# Mutation series of a minibinder against ribosomal protein bS6

The target was small ribosomal subunit protein bS6 from Chloroflexota.

Target sequence: MRKYELVFIARPDLEENALGEVIQKVSNWITENNGNIEKIDQWGKRKLAYPIRKQTEGHYVLMNLALPPAFVPELERNLRYLEQVMRFLITQQ

Starting binder sequence: GFSREELVEIGKNAVKAAYKAYNAGEDEDEAREAAIAAFMLYIYYKEGGEGPPAKENARIALRFFKKRLKKEDTPEIRKFIKALEFILKQ

A model of the two together, with the target as the first chain:
């Protein structure tokens, strides 16, 4: 188990319930693969410095994670294919 | 100067350093804004950005890391500052 931070930017057009479903889906991937979620911070909808997918805003979410290092590539792959997530970055503590 | 690949890696490490401060409760609001700014710069360079990037992100991150340097002077923080100053002079 190692500790990671995941930050992602979600589509700005997601309402609160839809954003919650995205966060829950990401959370389920982690907990179903021997991971643990230590913290979730929603930093809110914020203007982007430049357009991403023609969007000028996005929802910023930070998650503090503990997960097996072997799962990180799969988590990145899952995030890459999740349409509601525009960009993400995983860093190891 | 700095190559695009160097700026991508420096950006990733700057996000990590800002998140570490944020999670420790150290200058929390400034650390959060610096992490967001560094993340936007990381994305910009990772996706092949050219010309002047969003300089406001570089100013936000630079302000934070100059403050961190006063608390702890490390080669890593000096490298962040040098890269951010390079970006601002583009």

All structures and binding outcomes here were computed predictions, not measurements.

## Candidate 1: R32K and M40Q

With R32K and M40Q, the complex was predicted to be tighter than with the starting binder. On binder helix 2, Q40 gave up methionine's contacts with target Y50 but hydrogen-bonded to target Y60 and the A49 backbone. K32, like arginine, lay against target W43. The amide's new bonds offered a plausible explanation, although neither mutation was isolated. This candidate became the reference, the best design so far and the base for further mutations.

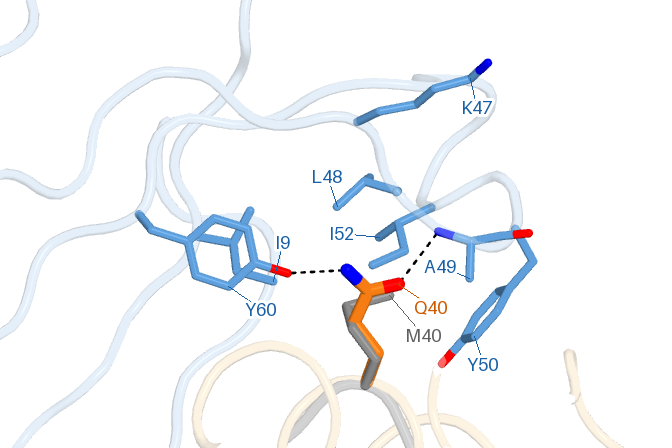
M40Q, with the old side chain in gray, the new in orange, and target residues including A49, Y50 and Y60 in blue. Throughout, dashed lines are the polar contacts of just the one model drawn; the discussion ignores those that don't recur across predictions.

## Candidate 2: I43R and E47D

The predicted affinity conferred by I43R and E47D trailed that of the reference. Both new helix 2 residues reached target Y50, and D47 kept the salt bridge to target R87, though it no longer packed there. R43 put a positive charge beside that same arginine, where isoleucine had been neutral, so repulsion may have outweighed the added contacts. Neither mutation was kept.

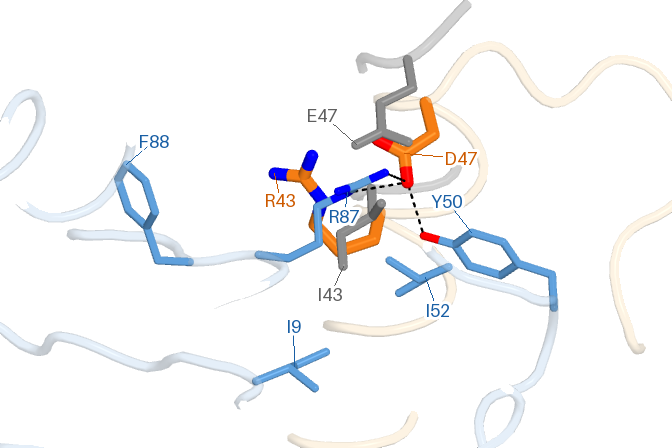
I43R and E47D with target Y50, I52 and R87.

## Candidate 3: K32G

When K32G was made, modelled binding went down. Glycine removed a positive charge near target R46, but only grazed target W43, against which lysine had rested. Binder Y19 also left W43, gaining a hydrogen bond to the target M63 backbone. Less coverage of the tryptophan and glycine's poor helix propensity were both plausible costs. K32 stayed.

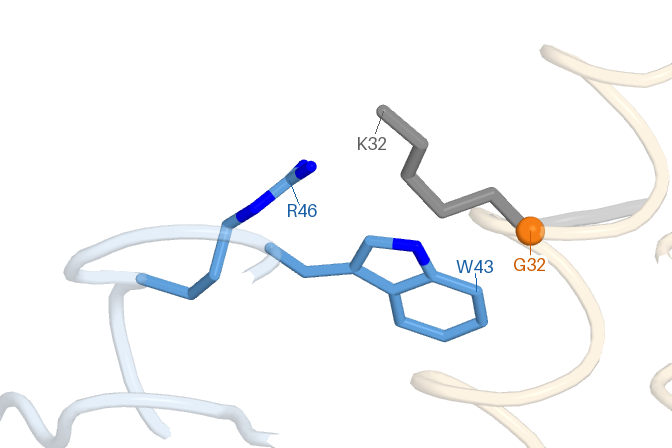
K32G with target W43 and R46.

## Candidate 4: Y22T and F39Y

Under Y22T and F39Y, computed affinity moved downward. On binder helix 1, T22 still touched target W43 but lacked tyrosine's hydrogen bonds to target D41 and W43. On helix 2, Y39 bonded to the target F88 backbone while losing phenylalanine's packing against R87 and F88. Threonine was probably too short, and a hydroxyl may have fitted poorly in the largely nonpolar patch around position 39. Both mutations were dropped.

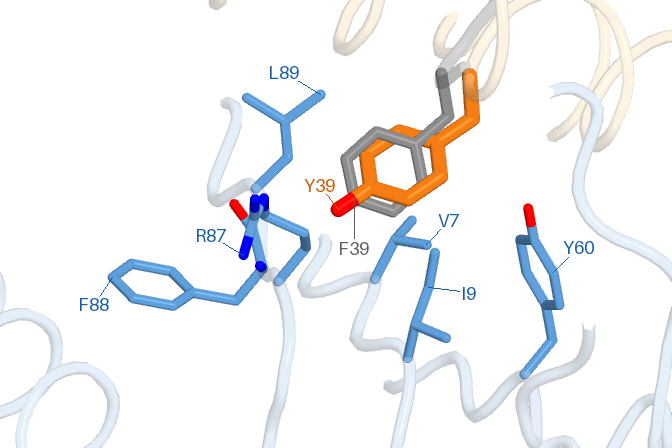
F39Y with target V7, I9, Y60, F88 and L89.

## Candidate 5: Y22L and Y42F

Given Y22L and Y42F, binding was expected to be diminished. L22 retained contact with target W43, but lost target D41 and could form neither of tyrosine's hydrogen bonds. F42, on helix 2, lay against target L89 as Y42 had. The contacts pointed toward position 22, without excluding a cost at 42. The reference was unchanged.

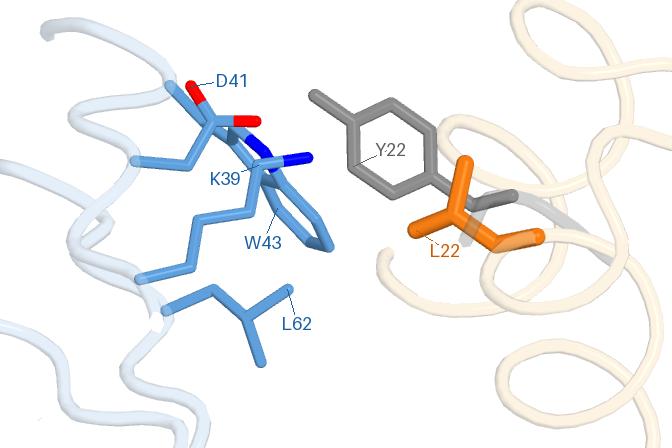
Y22L with target D41, W43 and L62.

## Candidate 6: K32I

Introducing K32I left predicted affinity about the same. Isoleucine maintained the packing against target W43 and removed the like charge near target R46. Taken with K32G, this suggested that having a side chain against the tryptophan mattered more than relieving the repulsion. The mutation was not carried forward.

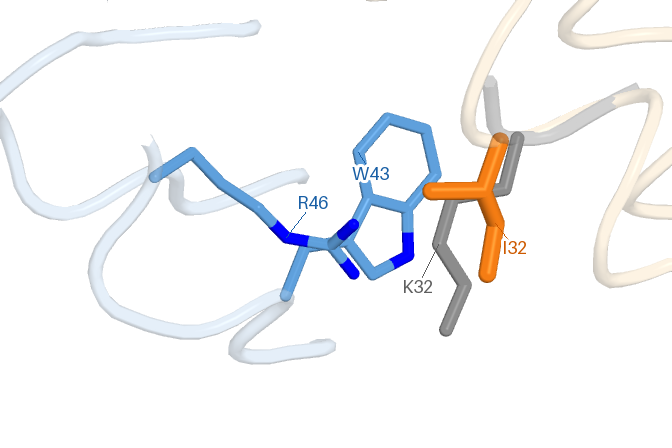
K32I with target W43 and R46.

## Candidate 7: N23Y and I36Y

The complex bearing N23Y and I36Y was predicted to be looser than the reference complex. On helix 1, Y23 exchanged a hydrogen bond to target N64 for one to D41 and leaned on target K39 and N64. On helix 2, Y36 reached the target K47 backbone but lost isoleucine's contact with W43. Binder Y22 also stopped packing against target D41, and binder Q40 lost its bond to target Y60, suggesting that the larger rings disturbed their neighbours. Neither was retained.

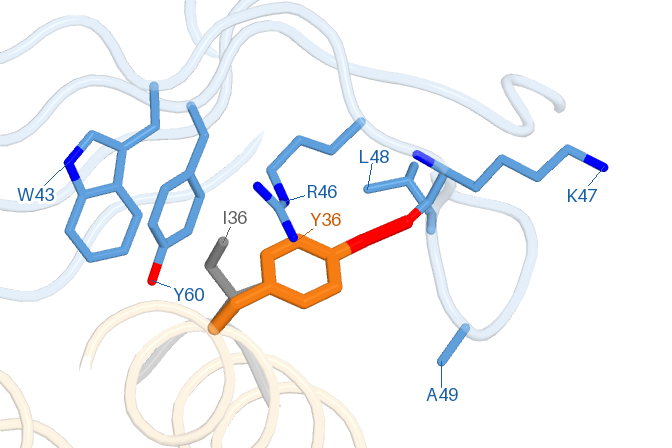
I36Y with target W43, R46, K47 and Y60.

## Candidate 8: K32R and E33M

The computed affinity with K32R and E33M roughly equalled that of the reference. R32 sat against target W43 and near R46, much as lysine had. Next to it on helix 2, M33 lost glutamate's salt bridge to target R46 and found no lasting partner. That bridge appeared to contribute little, unless arginine offset its loss. The reference stood.

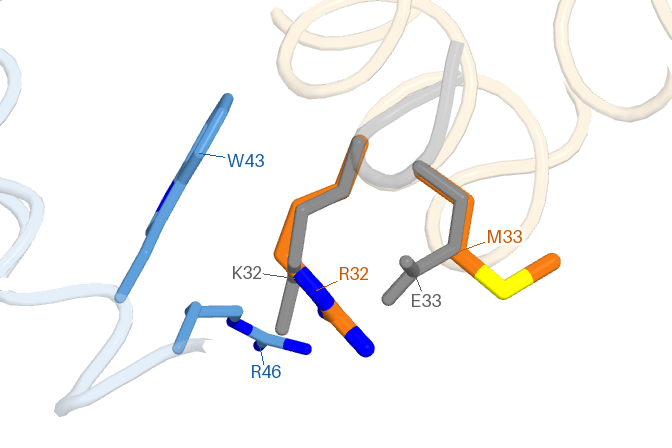
K32R and E33M with target W43 and R46.

## Candidate 9: K32R and A54P

With K32R and A54P in the binder, predicted binding went up. The contacts at position 32 were again unchanged. In a binder loop, P54 settled against target A49, which alanine had only brushed. Proline may have added nonpolar contact and stiffened the loop, though it was not tested alone. Both mutations entered the reference.

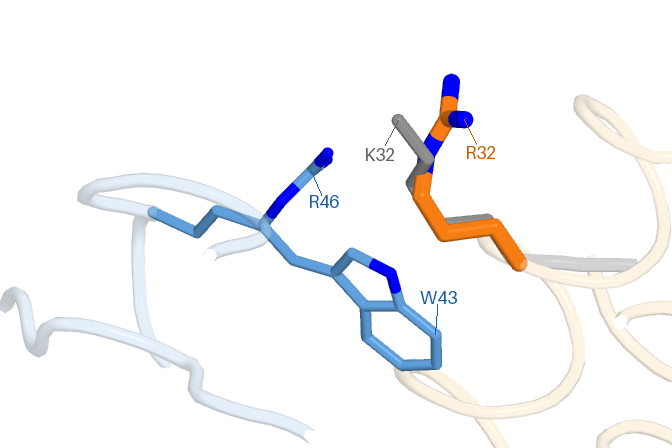
K32R with target W43 and R46.

## Candidate 10: N23S and Y42V

Under N23S and Y42V, modelled affinity moved sharply downward. N23 had hydrogen-bonded to target E5 and N64, whereas the shorter serine merely skimmed target K39. V42 still met target L89. Along helix 1, binder V15 lost target L89, K16 lost target T91, and Y22 lost its bond to target D41, so the smaller side chains may have changed how that helix was seated. Both were discarded.

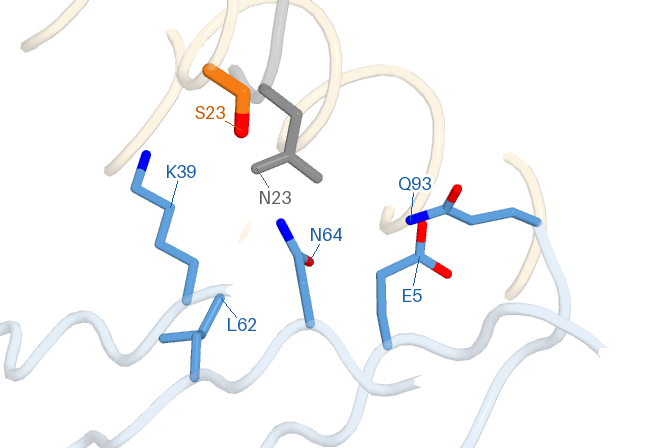
N23S with target E5, K39 and N64.

## Candidate 11: Y19W and Q40V

Given Y19W and Q40V, binding was expected to be greatly diminished. On helix 1, W19 gained contact with target L6 and a hydrogen bond to N64, but lost target W43. V40 hardly reached the target, giving up glutamine's bonds to target Y60 and the K47 and A49 backbones. Losing this polar anchor was a likely cost, though the bulkier ring at 19 could have contributed. Neither mutation was kept.

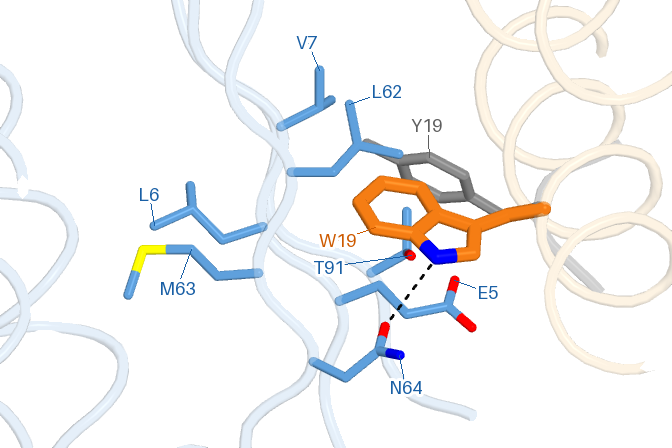
Y19W with target E5, L6, V7, L62 and N64.

## Candidate 12: G49I

Introducing G49I increased predicted affinity. Glycine at this binder loop position had made no stable contact, while isoleucine rested against target Y50. Binder Q40 also gained packing and a backbone hydrogen bond with Y50, and stopped packing against target A49. A branched hydrocarbon probably suited the aromatic ring by covering more of its surface. G49I joined the reference.

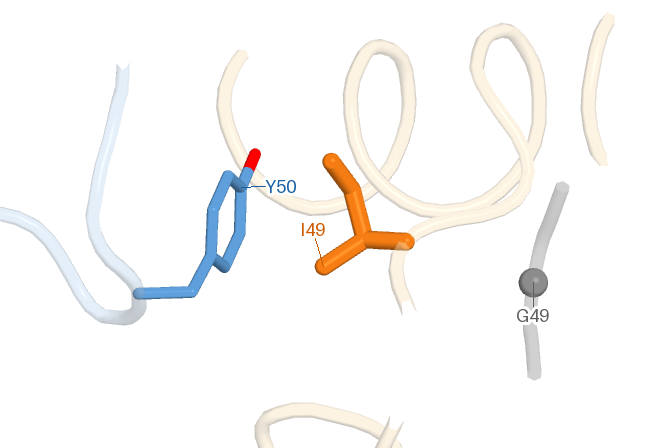
G49I with target Y50, the old binder overlaid on the new pose.

## Candidate 13: Y22L and E47Q

With Y22L and E47Q, the complex was predicted to be far looser than with the reference. L22 kept only its packing against target W43, losing both hydrogen bonds and the contacts with target D41 and L62. Q47 still touched target R87, but its neutral amide could not form the salt bridge. Polar losses on both helices may have added up. The pair was dropped.

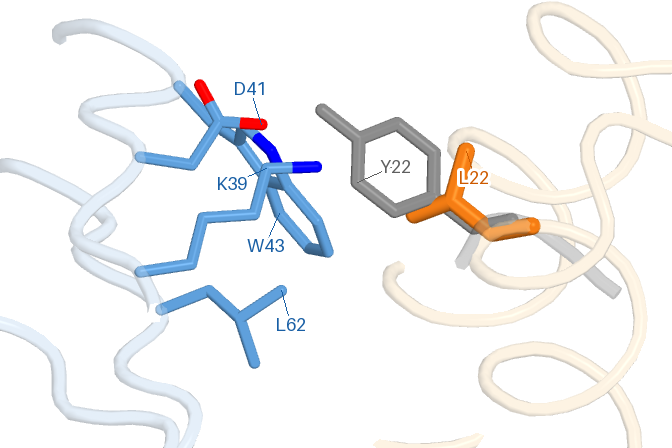
Y22L with target K39, D41, W43 and L62.

## Candidate 14: A35K and F39D

The predicted affinity conferred by A35K and F39D fell far behind that of the reference. F39 had contacted target V7, I9, Y60, R87, F88 and L89; aspartate retained only Y60 and sat near the like-charged target E5. K35, on helix 2, stayed against target W43 and formed a salt bridge with E5. Binder K12 and V15 lost target L89, and K16 lost target T91. A carboxylate in a nonpolar patch was the likelier culprit, but the mutations were not separated. Neither was kept.

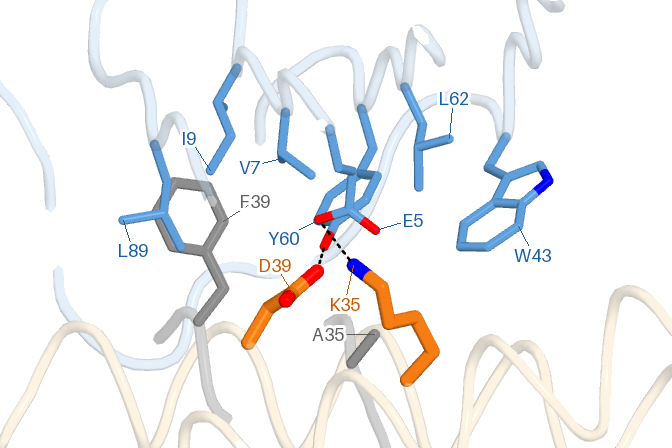
F39D and A35K with target E5, V7, I9, W43 and Y60.

## Candidate 15: Y42W and E47Q

When Y42W and E47Q were made, computed binding went down. W42 met target L89 as tyrosine had, gaining no partner from its larger ring, and Q47 again lacked the salt bridge to target R87. Binder Q40 and I43 lost their contacts with target Y50. New contacts from Q40 to target A49 and from binder P52 to Y50 apparently did not compensate. The reference was retained.

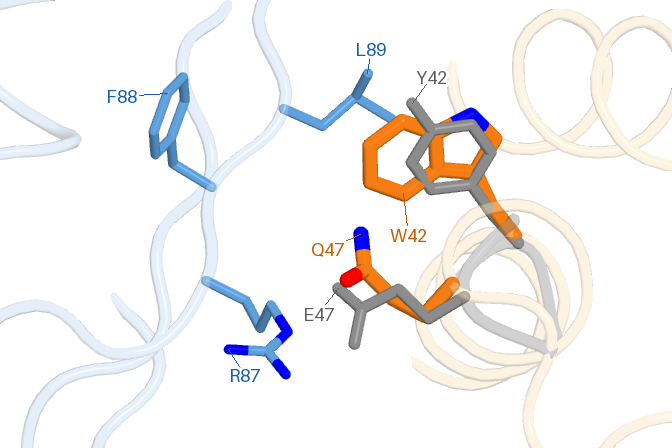
E47Q and Y42W with target R87, F88 and L89.

## Candidate 16: A35T and Q40E

Under A35T and Q40E, predicted affinity moved upward. T35 lay against target W43, as alanine had. E40 kept the hydrogen bonds with target A49, Y50 and Y60, lost the one to K47, and added packing against A49. On helix 1, Y19 took over the bond to target D41 from Y22, and N23 gained one to target K39. Threonine's extra bulk or the carboxylate's strength as a hydrogen-bond acceptor may have helped; the contacts did not settle which. Both were carried forward.

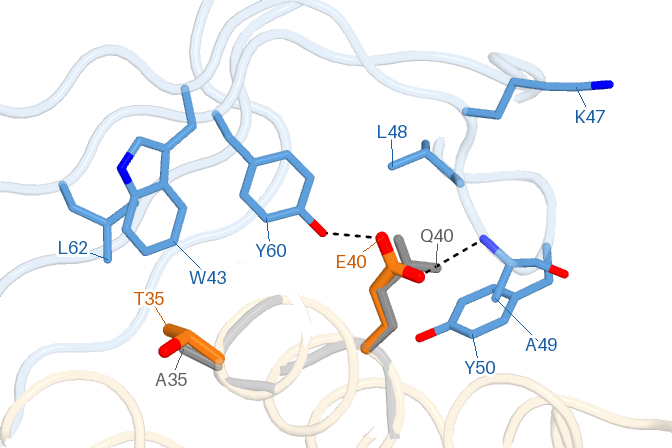
Q40E and A35T with target W43, A49, Y50 and Y60.

## Candidate 17: Y19K and E40Y

Given Y19K and E40Y, much weaker binding was expected. K19 formed a salt bridge with target E5 and a hydrogen bond to T91, but lost tyrosine's contacts with target D41, W43 and N64. Y40 preserved most of glutamate's contacts, while binder P54 lost target A49. The new charge pair may have been a poor substitute for an aromatic ring, and Y40 may have crowded the target loop. Neither was adopted.

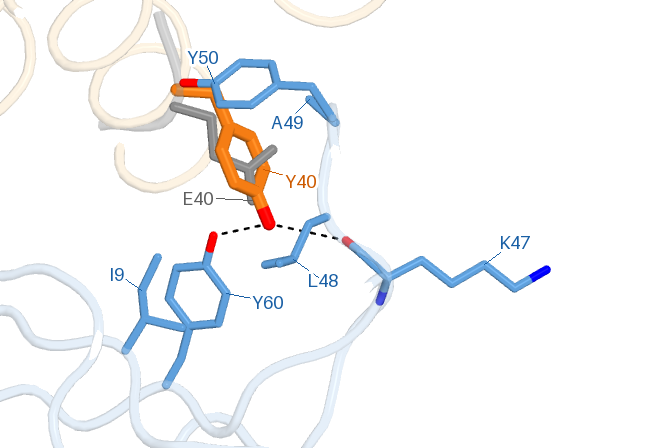
E40Y with target K47, L48, A49, Y50 and Y60.

## Final design

Candidate 16 was the best overall, differing from the start by A35T, M40E, G49I and A54P. It was predicted to bind far better than the starting binder, and its interface was modelled with confidence.

Final sequence: GFSREELVEIGKNAVKAAYKAYNAGEDEDEAREATIAAFELYIYYKEGIEGPPPKENARIALRFFKKRLKKEDTPEIRKFIKALEFILKQ

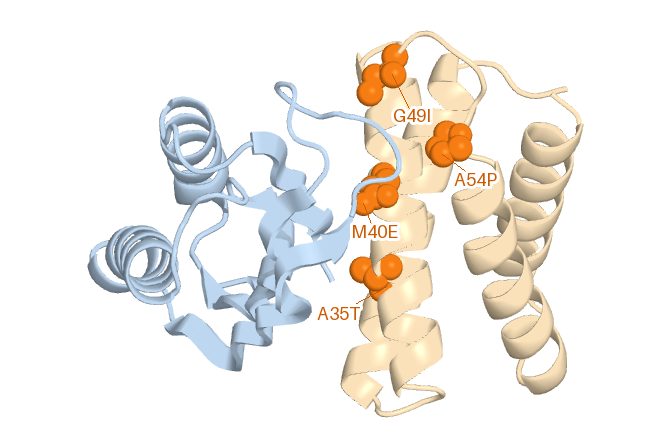
The whole final complex, with the target pale blue, the binder pale orange, and side chains differing from the start as orange spheres.

## What the predictions favored

Against the target's strands, the predictions favored binder F39 on the nonpolar patch around target V7, I9 and L89. They also favored binder Y19 and Y22, combining ring packing with hydrogen bonds near target D41 and W43, and binder N23 within reach of target N64. Binder I36 and a side chain at 32, charged or not, covered W43, while binder Y42 lay against L89.

At the target's L48–Y50 loop, the preferred designs had glutamate or glutamine at binder position 40, bonding to the target backbone and Y60, with nonpolar binder I49 and P54 against the loop. Beside target R87, they had nonpolar I43 and acidic E47.

The predictions disfavored glycine at binder position 32, shorter side chains at 22, 23 or 40, added polarity at 39, a positive charge at 43, a neutral residue at 47, tyrosine at 23, 36 or 40, and the replacements tried for Y19 and Y42. Except for the glycine, these cautions rested on paired mutations, so each position's share remained an inference.